# Variants of a nanobody against an RNA 2',3'-cyclic phosphodiesterase

The target is an RNA 2',3'-cyclic phosphodiesterase from Actinomycetota.

Target sequence: MTRAFISVPLPEMIRANLLELDRTQQGISWSPPGQWHITLQFFEDVDIKKVKELLLGMKAQGAVATIGPRVTRLGEEVLVVPVNGLSRLAEQVRSTMSPQSSGVSLPYVGHITLGRIKKIINADLEGVRIEGSFQVTELLLVESRGTPNGYSHSVVGSQRLV

Starting nanobody, numbered sequentially along the chain: QVQLQESGGGLVQPGGSLRLSCAASGFSLRYYVMSWVRQAPGEGREWVSTILNFTGTKYYADSVKGRFTIARDNVKNTLYLLMDSLKSDDTAVYYCARQDAETQDLAYWGQGTQVTVSS

Computed backbone of the complex, before any changes:
């Protein structure tokens, strides 16, 4: 029983842009910068060896990911940066993994999770400008394990895109 | 407590129109990606339409494109599905649903409202 996801890692240039956000404000549980990523497909409970084999056999074209233009919310408690340009890639991942997927087919909503808003917050970060674009050249298979203090992420596979 | 309650279904003739409403409570619709999904008797669930929280961009399944319109009223905290040119194939229970940010799957949905298109 394994919680996992297929992700697009962020280039250093994009990570550097995100690091300019003022993260000293109280009331936000920030995701560690090393964990910032874009999820293409989430698996609540999956045979990770099977997913890895499907990932390594997948043929997919690269894509240009465009982030921003501003920090926003996805749900009342989650701060995100929107991501455009990955819908076709996400669909290719979903179709490849279809024996491992059980959800209703929905439009892909790309984003980078920055952190979770706690109850007492100043939401001034919503609307802060964050922009950038990059060529997606690699997908990672990441195992996610819950801990009392959050999630631990381990890369267990990767695939280069053409 | 998160609740979604659909209404506005009923019996309608082919070519007719209906407006479905989905009243949300316990959360603000403006922050969430919201969808309509339908299920005909003995069949699996079929995605119908989605409205994004970021831009308000609207998506439709090919089977309903040009005939259905999704809309949201953030003041009344209500999602709508305006259905025109109804066909017998549109007969189903219609659900509104809220998408989970992490999994992007539907996490919460209502009890549904029946739409029957019959001559």
């Amino acid at each position: 029983m394994t919680r996992a996801f297929i992700s697009v890692p962020l280039p250093e240039m994009i990570r550097a842009n995100l690091l300019e956000l003022d993260r000293t404000q109280q009331g936000i549980s920030w995701s560690p910068p090393g964990q910032w990523h874009i999820t293409l497909q989430f698996f609540e409970d999956v045979d990770i060896k099977k997913v890895k084999e499907l990932l390594l056999g997948m043929k997919a074209q690269g894509a240009v990911a465009t982030i921003g233009p501003r920090v926003t919310r996805l749900g009342e408690e989650v701060l995100v940066v929107p991501v455009n340009g990955l819908s076709r890639l996400a669909e290719q991942v979903r179709s490849t993994m279809s024996p491992q997927s059980s959800g209703v087919s929905l439009p892909y909503v790309g984003h980078i999770t920055l952190g979770r808003i706690k109850k007492i917050i100043n939401a001034d970060l919503e609307g802060v400008r964050i922009e950038g674009s990059f060529q997606v050249t690699e997908l990672l298979l990441v195992e996610s394990r819950g801990t009392p203090n959050g999630y631990s992420h381990s890369v267990v596979g990767s695939q280069r895109l053409v | 407590q998160v609740q979604l309650q659909e209404s506005g279904g009923g019996l309608v003739q082919p070519g007719g129109s209906l407006r479905l409403s989905c009243a949300a409570s316990g959360f603000s619709l403006r922050y969430y990606v919201m969808s309509w999904v339908r299920q005909a008797p003995g069949e699996g669930r079929e995605w119908v339409s989605t409205i994004l929280n970021f831009t308000g961009t609207k998506y439709y399944a090919d089977s309903v494109k040009g005939r259905f319109t999704i809309a949201r009223d953030n003041v009344k905290n209500t999602l709508y599905l305006l259905m025109d040119s109804l066909k017998s194939d549109d007969t189903a229970v219609y659900y509104c649903a809220r998408q989970d940010a992490e999994t992007q799957d539907l996490a919460y949905w209502g009890q549904g409202t029946q739409v029957t298109v019959s001559s």

All structures and binding outcomes here are computed predictions rather than measurements.

## 1. Positions 53 and 54

The first variant changes N to D at position 53 and F to L at position 54, both in CDR2. N53 hydrogen-bonds to the backbone of target R73, while F54 rests against target T72, L74, V80, P82 and V109. With these mutations, predicted association deteriorates sharply. The variant cannot be placed reliably on the target, so its contacts offer no explanation.

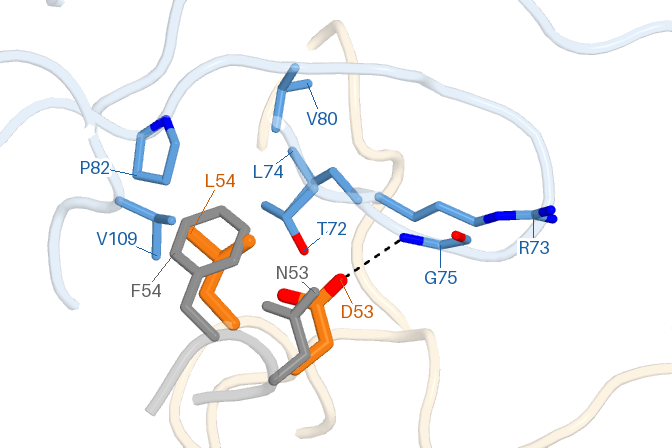
F to L at position 54 and N to D at position 53, with old side chains gray, new ones orange, and target residues, including R73 and L74, blue. In every panel, a dashed line is a polar contact in that particular model; the text follows the consensus of the predictions, so the two can differ.

## 2. Positions 31 and 54

Again from the start, we change Y to S at position 31 and F to M at position 54. Y31, in CDR1, lies along target R73, G75 and E76, and F54 covers its largely hydrophobic patch. Should the binder carry both mutations, its affinity is predicted to fall steeply. No dependable pose emerges, though removing two aromatic rings plausibly sacrifices buried surface.

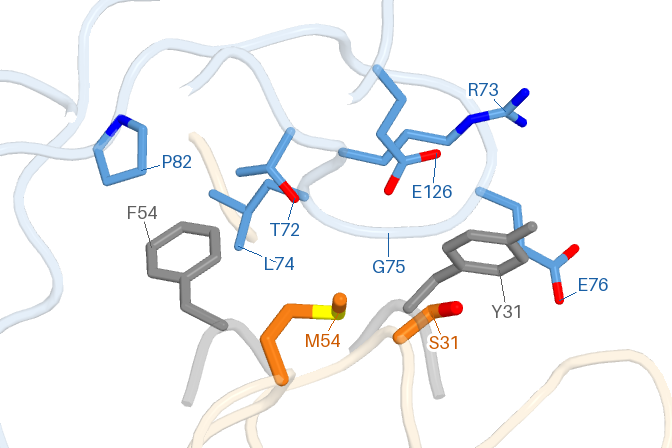
F to M at position 54 and Y to S at position 31, with target T72 through E76.

## 3. Positions 32 and 106

This variant changes Y to W at position 32 and L to K at position 106. Y32, in CDR1, touches target G75 and E76 and hydrogen-bonds to the latter's backbone; binder L106, in CDR3, touches the target's own L106. Modelling suggests better binding, making this the best design so far.

W32 keeps both neighbours and hydrogen-bonds to E76, while K106 forms a salt bridge with target E44. The larger ring or the charge pair could be responsible.

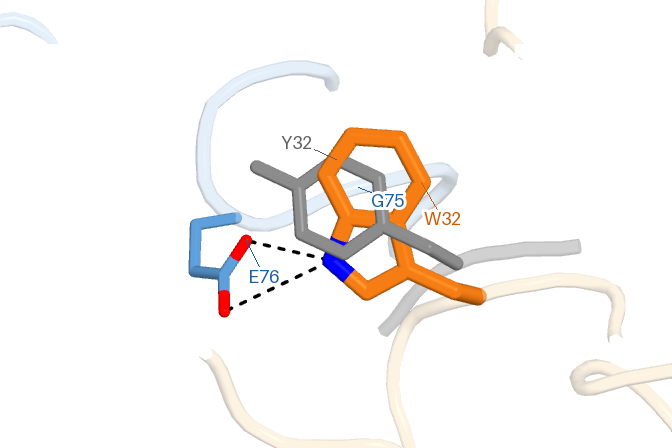
Y to W at position 32, with target G75 and E76.

## 4. Positions 27 and 53

Next come F to G at position 27, which only grazes target E76, and N to T at position 53, which bonds to the backbone of target R73. The predicted effect is a probable impairment.

T53 loses that bond, and binder W32 loses its hold on E76. Glycine may loosen CDR1, showing how a residue with little target contact could still matter.

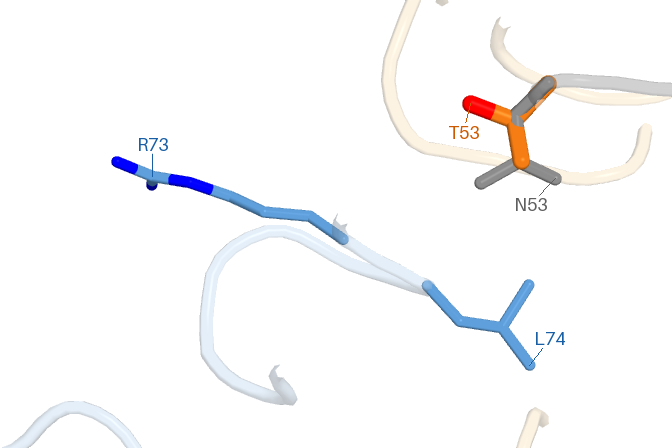
N to T at position 53, with target R73 and L74.

## 5. Positions 54 and 55

Here CDR2 changes from F to Y at position 54 and T to D at position 55. In the current model F54 touches target T72, and T55 has no steady partner. One would expect this variant to bind more tightly than the best design so far, and both mutations are kept.

Y54 touches target T72 and P82 and hydrogen-bonds to N84. Keeping the ring while adding a hydroxyl may explain the gain, although D55 could contribute indirectly.

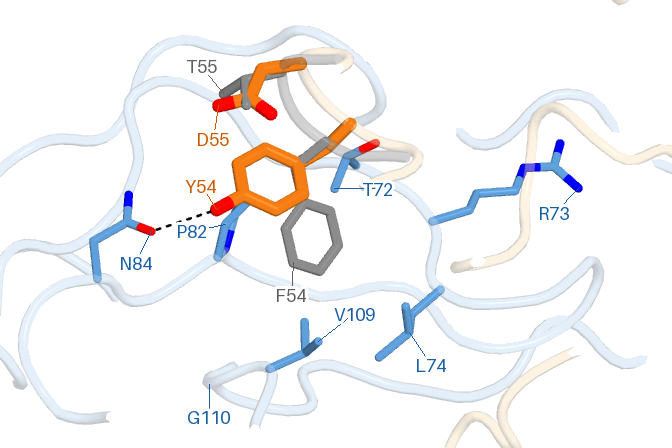
F to Y at position 54 and T to D at position 55, with target T72, P82 and N84.

## 6. Positions 32, 50 and 106

The mutations are W to L at position 32, T to F at position 50 and K to R at position 106. W32 meets target G75 and E76, T50 meets P107, and K106 pairs with E44. Together, the changes are predicted to hurt badly.

F50 and R106 keep their partners, but L32 retains only G75. The lost E76 contact is the likeliest cause.

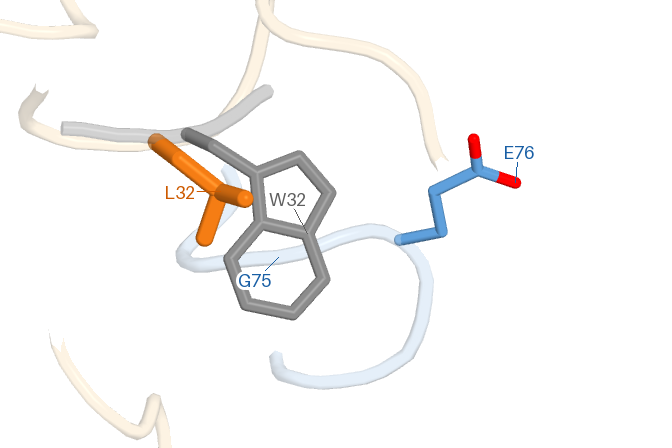
W to L at position 32, with target G75 and E76.

## 7. Positions 32 and 52

This variant changes W to S at position 32, beside target G75 and E76, and L to F at position 52, beside target V109. With this pair, modelled association seems to deteriorate.

F52 additionally reaches target P107, but S32 makes no lasting contact. Serine is probably too small to stand in for the indole ring.

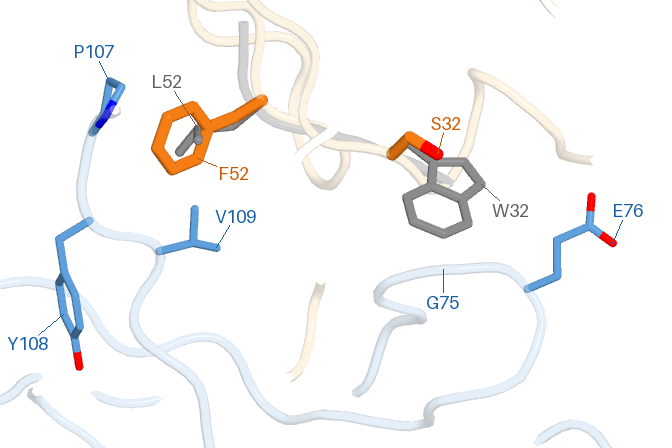
L to F at position 52 and W to S at position 32, with target G75, E76, P107 and V109.

## 8. Positions 99, 104 and 106

CDR3 changes from Q to W at position 99, Q to M at position 104 and K to L at position 106. Q99 touches target L106 and bonds to the P107 backbone, Q104 bonds to the backbone of target V109, and K106 pairs with target E44. Should the binder carry all three, its predicted affinity rises, and this becomes the best design so far.

W99 settles against target L74 and V109, M104 against T39 and Y108, and the restored leucine against target L106. Binder Y54 also reaches target L74. Burying nonpolar surface apparently outweighs the lost polar bonds, though no single mutation can be credited.

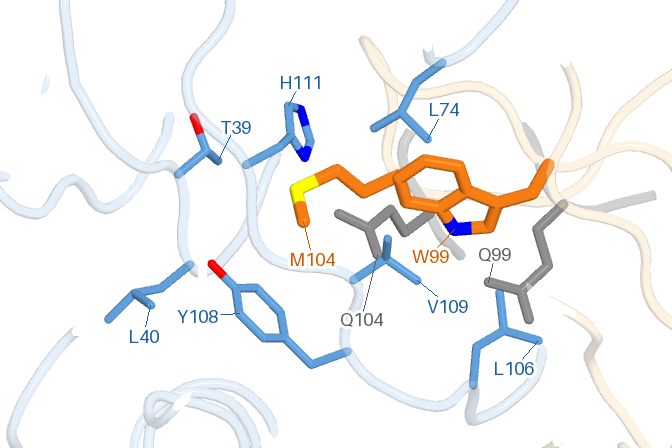
Q to M at position 104 and Q to W at position 99, with target T39, L74, Y108 and V109.

## 9. Positions 27, 33 and 54

Now we change F to P at position 27, V to I at position 33 and Y to E at position 54. F27 and V33 only brush target E76 and L74, respectively, while Y54 covers target T72, L74 and P82. The forecast is probably impaired binding.

I33 gains contact with target L74 and V109, but E54 keeps only T72 and sits near target E126, which likely repels it. Binder W32 also lets go of E76.

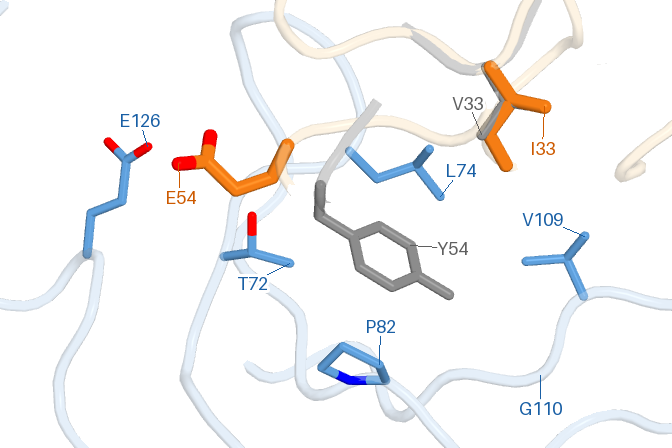
Y to E at position 54 and V to I at position 33, with target T72, L74 and E126.

## 10. Positions 28, 32 and 103

This variant changes S to G at position 28, W to R at position 32 and T to N at position 103. The S28 backbone and W32 both bond to target E76, and T103 touches target F42. One would expect much weaker binding than with the best design so far.

N103 still touches F42, but both bonds to E76 vanish, suggesting that CDR1 has lost an anchor. Arginine forms no salt bridge despite its complementary charge.

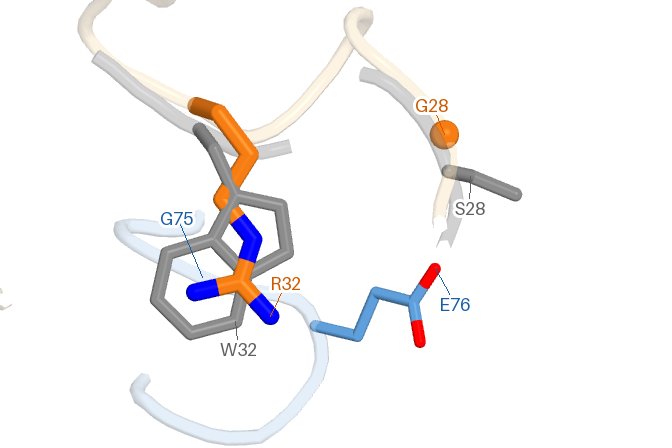
W to R at position 32 and S to G at position 28, with target G75 and E76.

## 11. Positions 32 and 53

Here W to M at position 32 accompanies N to D at position 53. The old residues hydrogen-bond to target E76 and the R73 backbone, respectively. In the prediction, the change seems to hurt greatly.

M32 preserves the packing but not the hydrogen bond, and D53 shifts to target L74 and the G75 backbone. Neither new side chain normally donates hydrogen bonds, which may explain the loss.

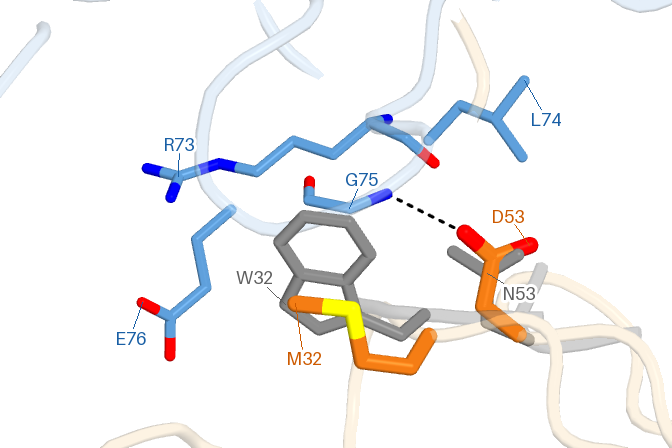
W to M at position 32 and N to D at position 53, with target R73 through E76.

## 12. Positions 54 and 99

The mutations are Y to L at position 54, which covers target T72, L74 and P82, and W to Y at position 99, which covers target L74 and V109. Computation suggests poorer binding.

L54 keeps only T72, and Y99 trades L74 for target L106. Both smaller side chains lose L74, probably leaving the hydrophobic patch less well covered.

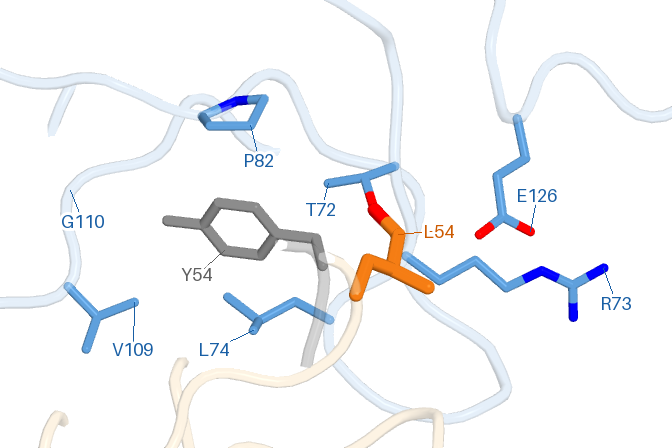
Y to L at position 54, with target T72, L74 and P82.

## 13. Positions 31 and 53

This variant changes Y to N at position 31 and N to Y at position 53. Y31 lies along target R73, G75 and E76, and N53 bonds to the R73 backbone. With this swap, predicted association weakens.

N31 retains only G75, including their backbone hydrogen bond. Y53 spreads across target T72, R73, L74, V80 and V109, yet the R73 bond disappears, as does binder W32's bond to E76. The extra packing apparently cannot repay these losses.

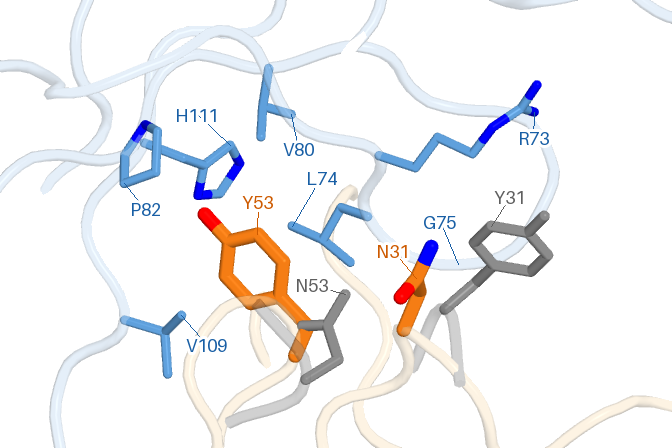
N to Y at position 53 and Y to N at position 31, with target R73, L74 and G75.

## 14. Positions 28 and 103

Next are S to Y at position 28, whose backbone bonds to target E76, and T to W at position 103, which touches target F42. Should the binder carry both, its affinity is expected to fall.

Both contacts survive, and W103 adds target E44. However, binder M104 leaves target T39 and Y108, and binder W99 leaves target L74. Both find other partners, so the cause is unclear, though added bulk may disturb CDR3.

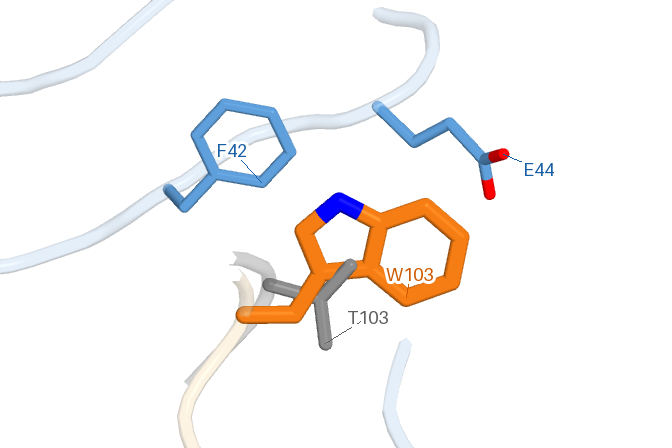
T to W at position 103, with target F42 and E44.

## 15. Positions 32 and 102

We change W to M at position 32 and E to K at position 102. W32 bonds to target E76, while E102 forms salt bridges with target R3 and R116. The pair is predicted to hurt severely.

K102 loses both bridges and puts a positive charge near R3, a likely source of repulsion. M32 again lacks the E76 bond and may share the blame.

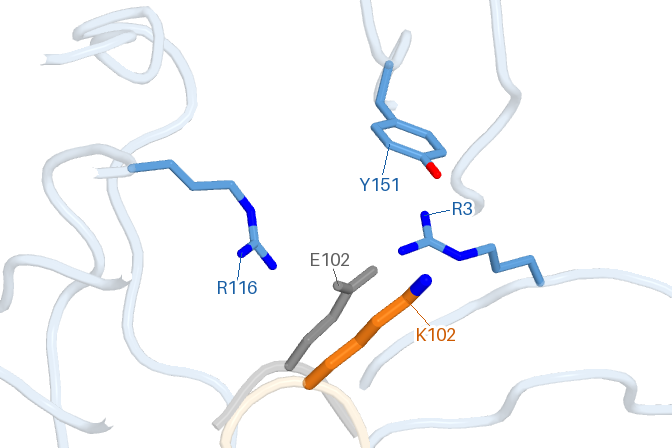
E to K at position 102, with target R3 and R116.

## 16. Positions 59 and 99

This variant changes Y to V at position 59, against target P107, and W to I at position 99, against target L74 and V109. Modelling suggests far poorer binding.

V59 scarcely reaches P107, and I99 touches only target L106. Hydrophobic character alone seems insufficient without the reach of the rings.

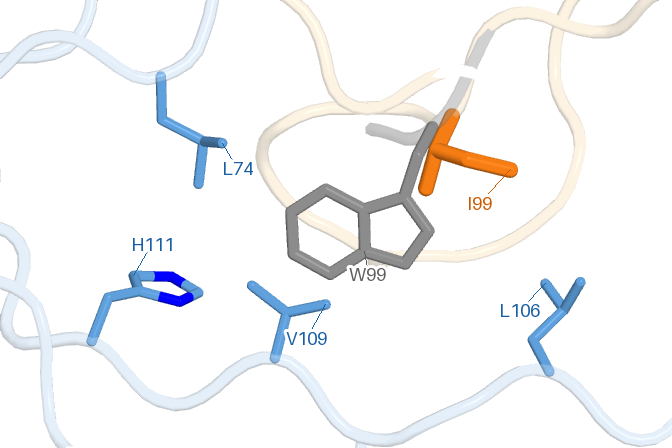
W to I at position 99, with target L74, L106 and V109.

## What the target wants

Variant 8 is the best overall, with far better predicted binding than the start. It carries W32, Y54, D55, W99 and M104, with leucine restored at position 106.

Final sequence: QVQLQESGGGLVQPGGSLRLSCAASGFSLRYWVMSWVRQAPGEGREWVSTILNYDGTKYYADSVKGRFTIARDNVKNTLYLLMDSLKSDDTAVYYCARWDAETMDLAYWGQGTQVTVSS

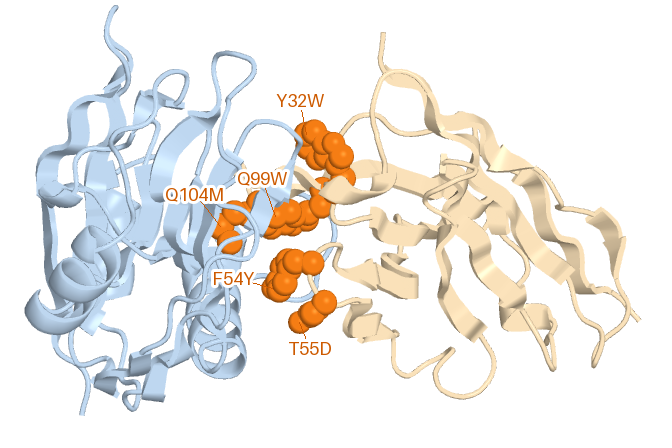
The final complex, with the target pale blue, the binder pale orange and side chains that differ from the start as orange spheres.

Because mutations always come in groups, preferences at single positions are inferences. In CDR1, the predictions favor aromatic Y31 and W32 against target G75 and E76, with hydrogen bonds to E76 from W32 and the S28 backbone. In CDR2, they favor a small amide at 53 for the target's R73 backbone, and tyrosines at 54 and 59 for its L74 patch and P107.

In CDR3, they favor tryptophan at 99 over target L74 and V109, nonpolar side chains at 104 and 106, and an acid at 102 facing target R3 and R116. They disfavor losing the rings at 31, 32, 54 or 99, acids at 53 or 54, a positive charge at 102 and, more tentatively, extra bulk at 53 or 103.